# Mutating a nanobody against fibroblast growth factor 1

The target was rat fibroblast growth factor 1 (FGF1): FNLPLGNYKKPKLLYCSNGGHFLRILPDGTVDGTRDRSDQHIQLQLSAESAGEVYIKGTETGQYLAMDTEGLLYGSQTPNEECLFLERLEENHYNTYTSKKHAEKNWFVGLKKNGSCKRGPRTHYGQKAILFLPLPVSSD

The starting nanobody, numbered sequentially rather than by an antibody scheme, was: QLQLVESGGGLVQAGGSLRLSCTASGSSNLMGWFRQGPGKEREFVAYIIVIDGGTYYADSVKGRFTISRDNAKNTLYLQMNSLKSEDTAVYYCAADSVDSDEGYVWGKGTRVTVSS

Structure prediction before any mutation:
Amino acid sequence: FNLPLGNYKKPKLLYCSNGGHFLRILPDGTVDGTRDRSDQHIQLQLSAESAGEVYIKGTETGQYLAMDTEGLLYGSQTPNEECLFLERLEENHYNTYTSKKHAEKNWFVGLKKNGSCKRGPRTHYGQKAILFLPLPVSSD
Amino acid sequence: QLQLVESGGGLVQAGGSLRLSCTASGSSNLMGWFRQGPGKEREFVAYIIVIDGGTYYADSVKGRFTISRDNAKNTLYLQMNSLKSEDTAVYYCAADSVDSDEGYVWGKGTRVTVSS
Repeated sequence: FNLPLGNYKKPKLLYCSNGGHFLRILPDGTVDGTRDRSDQHIQLQLSAESAGEVYIKGTETGQYLAMDTEGLLYGSQTPNEECLFLERLEENHYNTYTSKKHAEKNWFVGLKKNGSCKRGPRTHYGQKAILFLPLPVSSD
Repeated sequence: QLQLVESGGGLVQAGGSLRLSCTASGSSNLMGWFRQGPGKEREFVAYIIVIDGGTYYADSVKGRFTISRDNAKNTLYLQMNSLKSEDTAVYYCAADSVDSDEGYVWGKGTRVTVSS
């Protein structure tokens, strides 16, 4: 399930296994996690640029998830090359997202157990912090 | 370490009902059911968020299956109604562990067979 037939049609929540937080892009461009399922900044539209490559956009503010040259996650008002992530379905049915711009460094999107961002250089395969589950925004 | 033990599988006629249980030995933030039918890959069935009870279902089971949890017994349930032959599978309980670096922890599974 990591290569959609077409784009993701509906917004998703990205549930992080580490601490049980939903990925959030705040209006000031801060990226963190919250456990509040009613938060308006956790609704994300994933769209494929090509097979396995996605943009992740907050639907409330229109900001794109991005990773800078130091591995810090931020929200960008316009899509740029720091906004592309490689989406992979892992064997445990979670997804991981790695920065395409920094692909040789293997920097993952990650959240610490307290809900703050984990910087790319401190991420690696095997950590719970990098495991995300796309969930529907509401049950159909 | 979190351990999950499923029970309640069996043989049931199409149109019938069955209730699966999963007892957990530890804390988790999200619990769920997956299933693997003959010759198929393991697929998502349902999730429940432990803290607030929010539920999510695969399209193939919506309206027929109900996931629920008993906090006092630390036990997850899957009520399966209006069973169809395509529901035949080994059903796995899964949960994320609060303090483990692993993803989901899996039970050993319980077999459900739906006969015509």

Nothing here was measured: the structures and all effects on binding are computed predictions, best read as plausible guesses.

## CDR2 and the target's Arg37

The first mutant, G54Y in the binder's CDR2 loop, scored about level with its parent, the best design so far. Gly54 had only grazed target Arg37. The new ring rested against that arginine, and binder Tyr47 gained a hydrogen bond to it, but binder Asp52 lost its salt bridge there. The exchanges may have cancelled out, and the parent was kept.

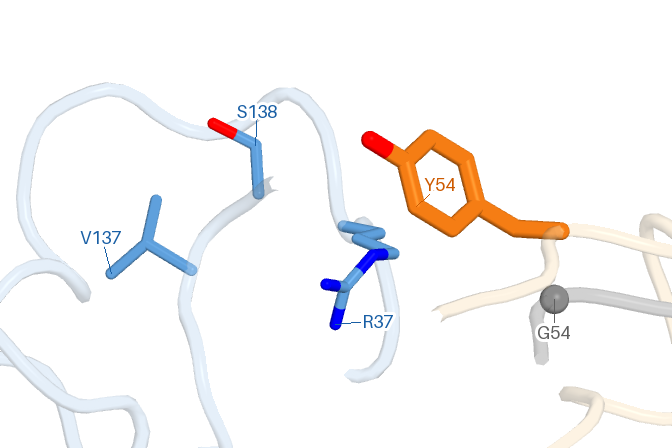
G54Y beside target Arg37, Val137 and Ser138, with the old side chain gray, the new one orange and target residues blue. In every panel, a dashed line is a polar contact in that particular model; only those that persist from model to model count as bonds in the text.

## CDR3 and the surface around the target's Lys128

D96M, at the base of CDR3, was far inferior by the score. Asp96 had lain against target Tyr15 and formed a hydrogen bond with it. Methionine is a poor substitute for a carboxylate in such a bond, which may be why the mutant could not be placed reliably on the target.

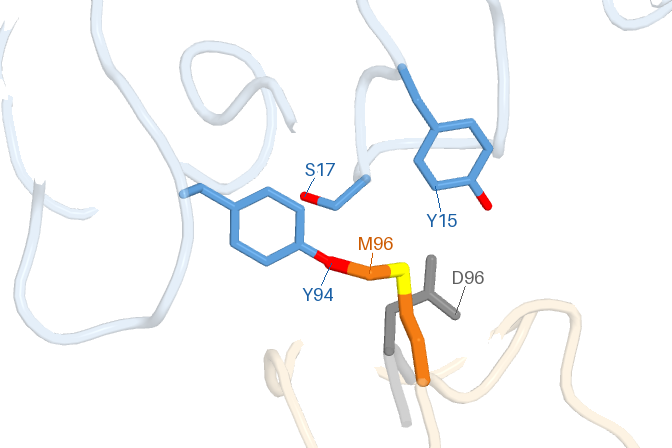
D96M with target Tyr15, Ser17 and Tyr94.

Combining D99T and E102T in CDR3 gave an inferior score. Asp99 had held no steady contact and Glu102 had only brushed target Lys128, yet the predicted binding mode became uncertain. The contacts did not explain this, although losing two negative charges near a lysine might have contributed.

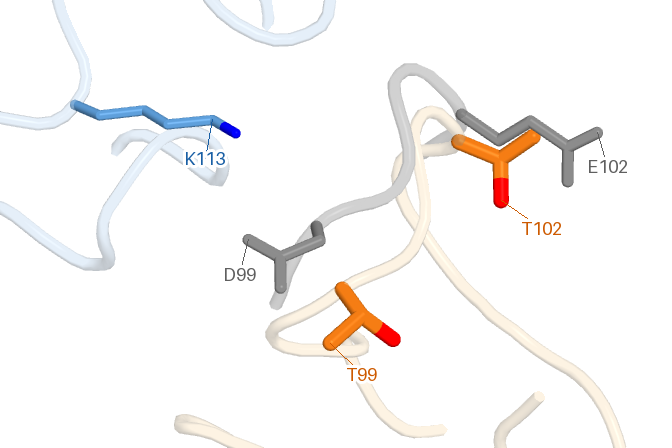
E102T and D99T, shown with target Lys113.

G103Y, in the same loop, left the score essentially unchanged. Glycine had skimmed target Ser17, Asn92 and Leu131, whereas tyrosine settled against the latter two. Elsewhere, binder Asp52 stopped packing against target Arg37. There seemed to be room for a ring here but little reward for it.

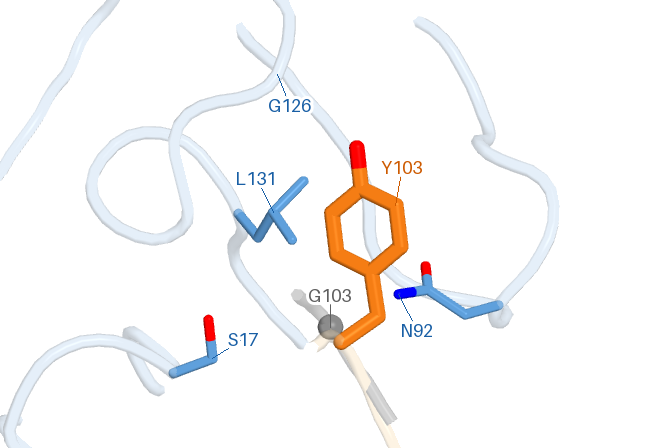
G103Y among target Ser17, Asn92, Gly126 and Leu131.

The neighboring mutation E102Y was on a par with the parent. Tyr102 turned a faint contact with target Lys128 into a backbone hydrogen bond, while binder Ser97 lost its own bond to that lysine. One link thus replaced another, and added packing elsewhere, including binder Ile49 on target Phe22, brought no clear benefit.

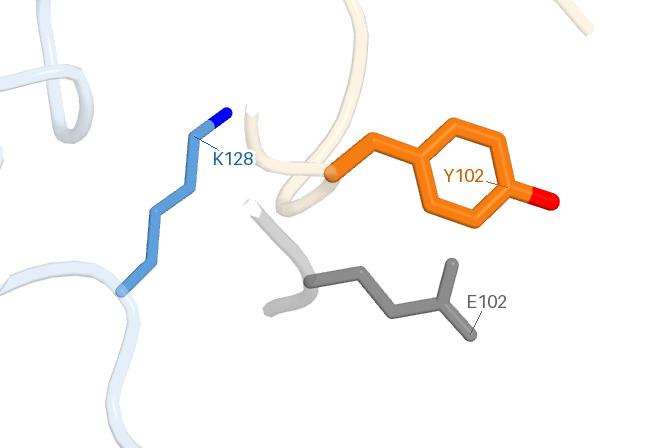
E102Y next to target Lys128.

Together, E102F and G103L were neither superior nor inferior by the score. Leu103 rested on target Leu131, a natural hydrophobic pairing that glycine had hardly made, but Phe102 only grazed target Gly126 and Lys128. Extra nonpolar bulk here apparently offered little, and the starting design remained the parent.

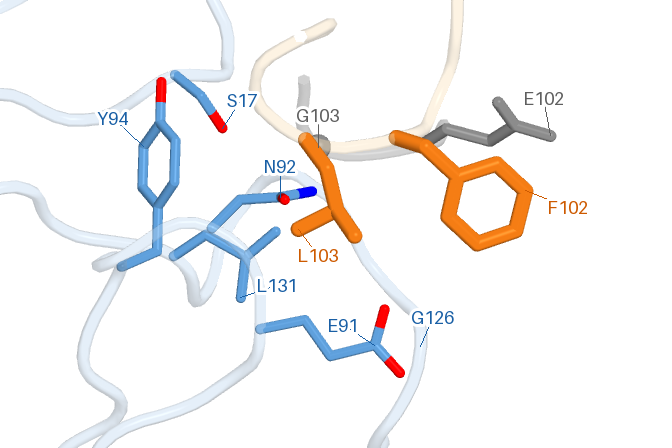
G103L and E102F with target Ser17, Glu91, Asn92, Tyr94, Gly126 and Leu131.

S97D, also in CDR3, proved inferior to the parent. Ser97 had made a backbone hydrogen bond with target Lys128, and the mutant had no dependable docking geometry. An aspartate near a lysine looks attractive, but a backbone bond depends on precise loop shape, which the new side chain may have disturbed.

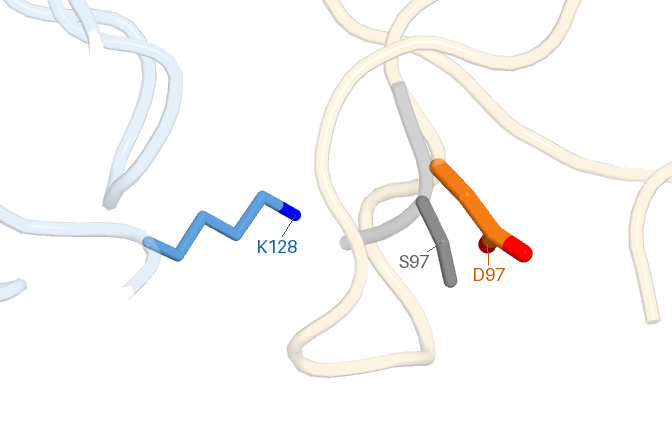
S97D beside target Lys128.

## The rim of the interface

The mutant carrying Y56H, just after CDR2, and V98D, in CDR3, was far inferior by the score. Tyr56 had hydrogen-bonded to target Arg37 and covered target Leu135 and Pro136, while Val98 had scarcely reached target Lys128. No convincing complex emerged. A smaller, more polar ring could have weakened the predicted packing, but the two mutations were not tested apart.

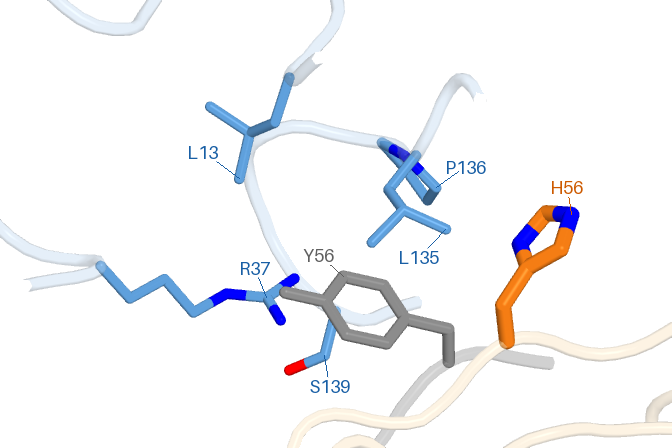
Y56H with target Leu13, Arg37, Leu135, Pro136 and Ser139.

In CDR1, N29D produced an inferior score. Asn29 had sat against target Gly20, and with aspartate the nanobody's placement became unreliable. The two side chains are nearly the same shape, so the likely difficulty was the charge, for which a glycine offers no positive partner.

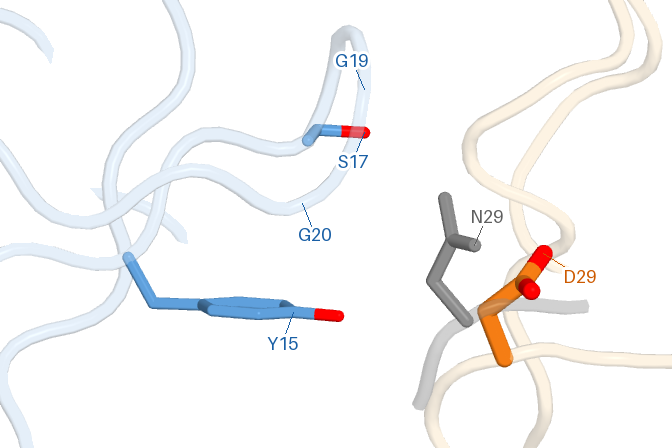
N29D near target Tyr15, Ser17, Gly19 and Gly20.

## Around the target's Tyr94, Lys128 and Leu133

I51R in CDR2 and Y104F in CDR3 were jointly superior by the score, and this mutant became the parent. Ile51 had lacked a steady contact, whereas Arg51 lay against target Arg35 despite their like charges. Phe104 kept the tyrosine's contact with target Tyr94 and added target Leu133. Binder Leu30 also reached that leucine, and binder Asp96 gained a hydrogen bond to target Ser17. Shedding a hydroxyl plausibly suited this hydrophobic patch, though neither mutation could be credited alone.

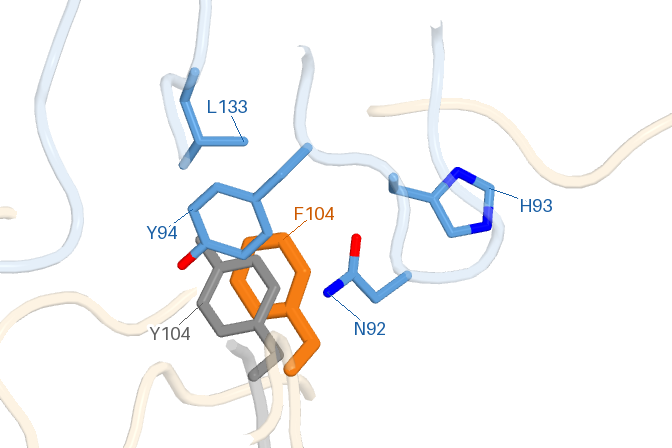
Y104F with target Asn92, His93, Tyr94 and Leu133.

Enlarging that ring with F104W was inferior to the new parent. Tryptophan still met target Tyr94, but both it and binder Leu30 were out of contact with target Leu133. The bulkier indole may have kept the two surfaces from closing around the leucine.

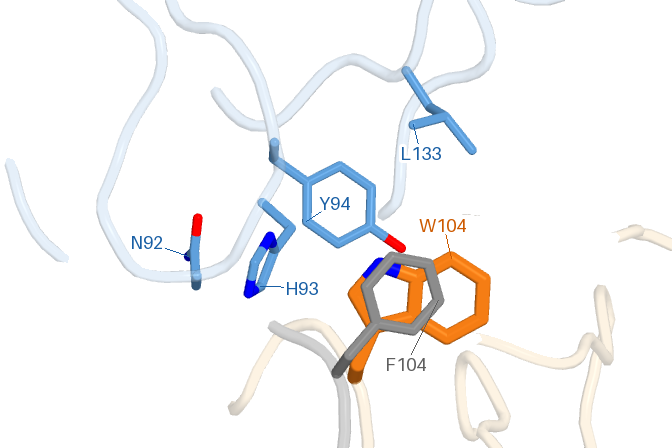
F104W beside target Asn92, His93, Tyr94 and Leu133.

A far inferior score followed when L30Y in CDR1 was paired with G103W in CDR3. Leu30 had nestled against target Tyr15 and Leu133, and Gly103 had lightly touched target Asn92 and Tyr94. The mutant could not be docked with confidence. Crowding at position 30 was a reasonable suspect, since 103 had accepted tyrosine and leucine earlier, but tryptophan is larger than either and could have shared the blame.

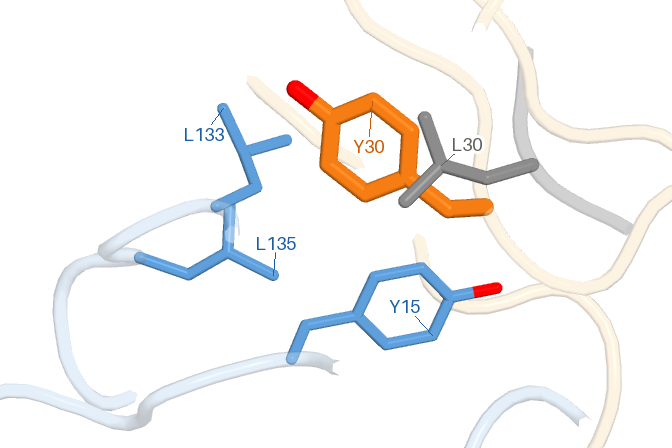
L30Y with target Tyr15, Leu133 and Leu135.

E102P came out superior by the score and was carried forward. In this parent, Glu102 had only skimmed target Asn92. Proline instead pressed against target Lys128, although binder Ser100 lost its backbone hydrogen bond to that residue. Aromatic residues at 102 had brought no gain in the starting design, so proline's compact shape or its restraint on the loop may have been what mattered.

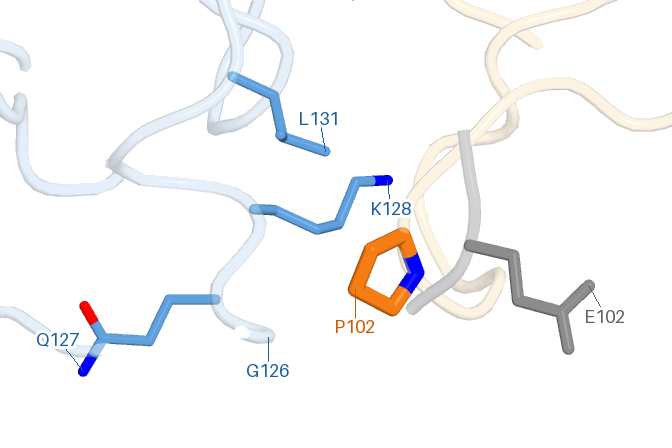
E102P alongside target Gly126, Gln127, Lys128 and Leu131.

With F104I, the score was inferior. Phe104 had touched target His93, Tyr94 and Leu133. Isoleucine kept the first two and made a backbone-to-backbone hydrogen bond with target Asn92, but the nanobody shifted, and binder Leu30 and Tyr47 also let go of target Leu133. A branched side chain apparently could not stand in for the flat phenyl ring.

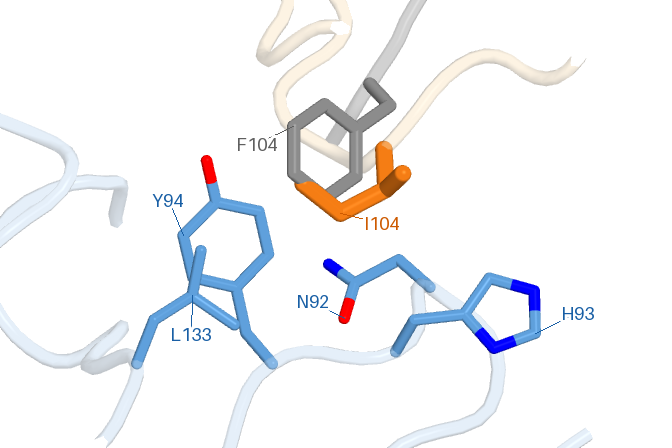
F104I with target Asn92, His93, Tyr94 and Leu133.

## The edge of CDR2 and the target's C-terminal tail

T55H, at the end of CDR2, scored as inferior to the parent. Thr55 had hardly touched target Ser138, while histidine lay against target Asp140 and hydrogen-bonded to it. Meanwhile, binder Leu30 lost target Leu133 and binder Arg42 lost target His93. New contacts on a probably flexible tail may have been poor compensation for those nearer the center.

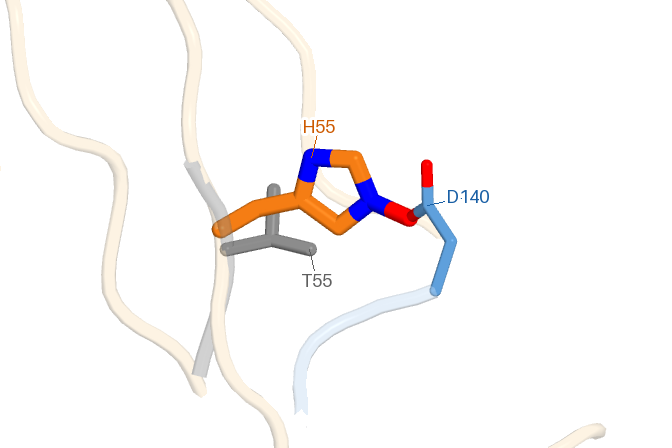
T55H next to target Asp140.

Y56K and S97Q together were far inferior by the score. Tyr56 had spread across target Leu13, Leu135 and Pro136, and Ser97 in CDR3 had kept its backbone hydrogen bond with target Lys128. The mutant had no trustworthy binding mode. Lysine is a poor match for such a nonpolar surface, though either mutation could have been responsible.

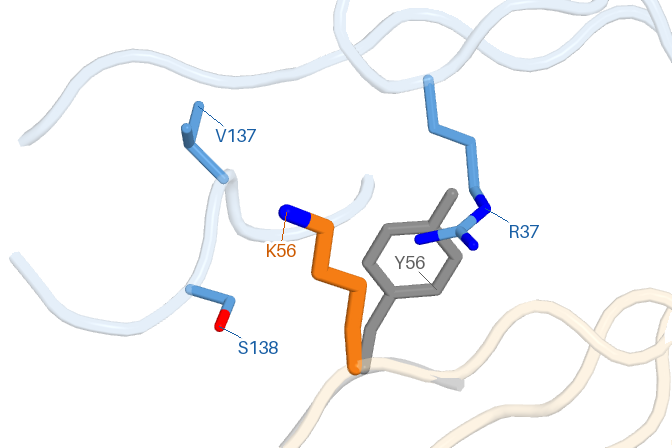
Y56K, with the old binder laid onto the new pose, near target Arg37, Val137 and Ser138.

T55E made no real difference to the score and was not kept. Like threonine, glutamate only brushed target Ser138, and a few packing contacts elsewhere lapsed without evident cost. The side chain probably stayed mostly in solvent, where a charge is easily accommodated.

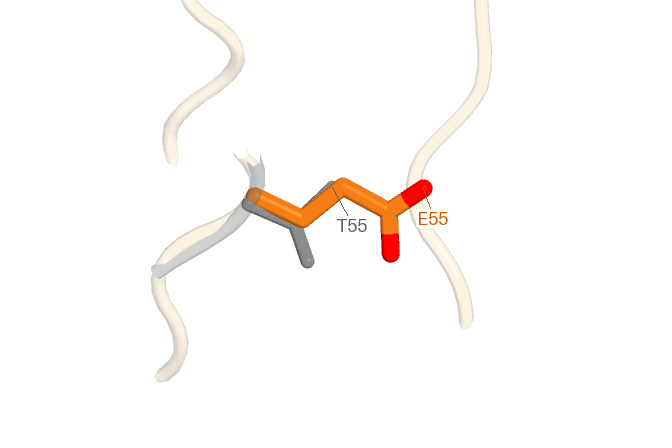
T55E, with no target residue close enough to be drawn.

## The framework face and the base of CDR3

The framework mutation Y47F was superior by the score and joined the parent. Both rings rested on target Leu133 and Leu135, while binder Leu30 and Phe104 actually lost contact with the former. The contacts alone did not explain the gain, but removing a polar hydroxyl may have made the ring easier to bury against two leucines.

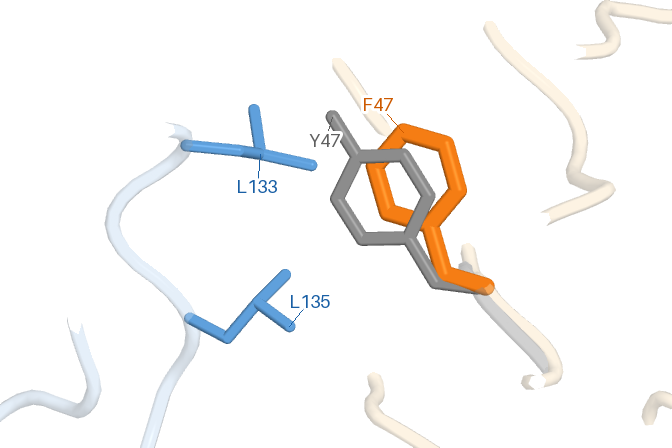
Y47F against target Leu133 and Leu135.

Pairing F47L with D96W gave a far inferior score. Leu47 barely reached the two target leucines that phenylalanine had covered. Asp96 had hydrogen-bonded to target Ser17 and Tyr94 and formed a salt bridge with target Lys128. Tryptophan packed against target Ser17, Tyr94 and Leu131, but of those polar links it kept only the bond to the serine. Both losses plausibly mattered, in unknown proportions.

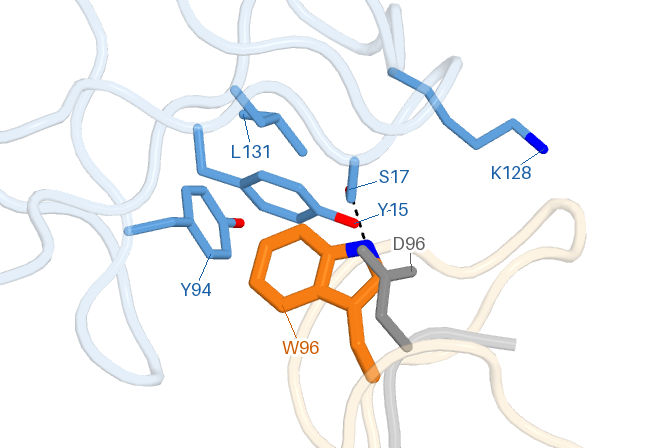
D96W among target Tyr15, Ser17, Tyr94, Lys128 and Leu131.

## The whole interface

The best design carried Y47F, I51R, E102P and Y104F. It was far superior to the start by the score, and its interface was predicted with confidence.

Its sequence was: QLQLVESGGGLVQAGGSLRLSCTASGSSNLMGWFRQGPGKEREFVAFIIVRDGGTYYADSVKGRFTISRDNAKNTLYLQMNSLKSEDTAVYYCAADSVDSDPGFVWGKGTRVTVSS

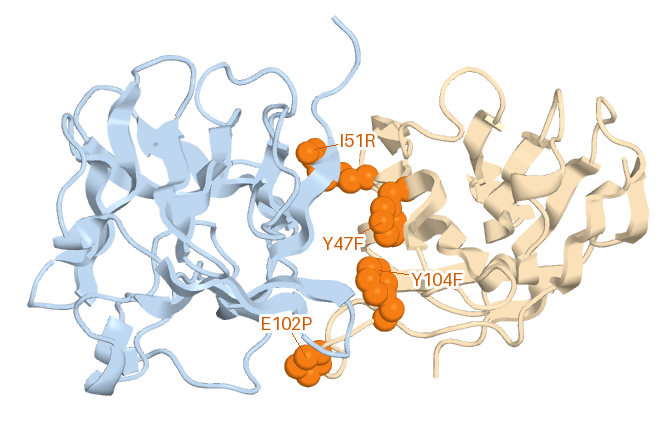
The final complex, with the target pale blue, the binder pale orange and side chains that differ from the start as orange spheres.

The predictions favored a binder that lays well-sized aromatic rings on FGF1's exposed nonpolar surface. Binder Phe47 covered target Leu133 and Leu135, binder Tyr56 covered target Leu13, Leu135 and Pro136, and binder Phe104 met target His93 and Tyr94. At 104, phenylalanine outscored both tryptophan and isoleucine. Binder Leu30 rested on target Tyr15, and binder Phe34, Arg42 and Trp106, which were never varied, surrounded target His93.

Beside that surface, the predictions favored short polar side chains and a compact CDR3: Asp96 for its bonds to target Ser17, Tyr94 and Lys128, with Ser97 and Pro102 holding the same lysine. In CDR2, Asp52 paired with target Arg37, while Arg51 touched target Arg35 but was never tested alone.

The changes to avoid, by these predictions, were large hydrophobic residues at binder position 96, aspartate at 29 or 97, and histidine at 55. Double mutants also cautioned against replacing Tyr56, enlarging Leu30, shrinking Phe47 or turning both Asp99 and Glu102 into threonine. Extra bulk at 54, 102 or 103 earned nothing, so the predictions rewarded a close chemical fit more than added contact.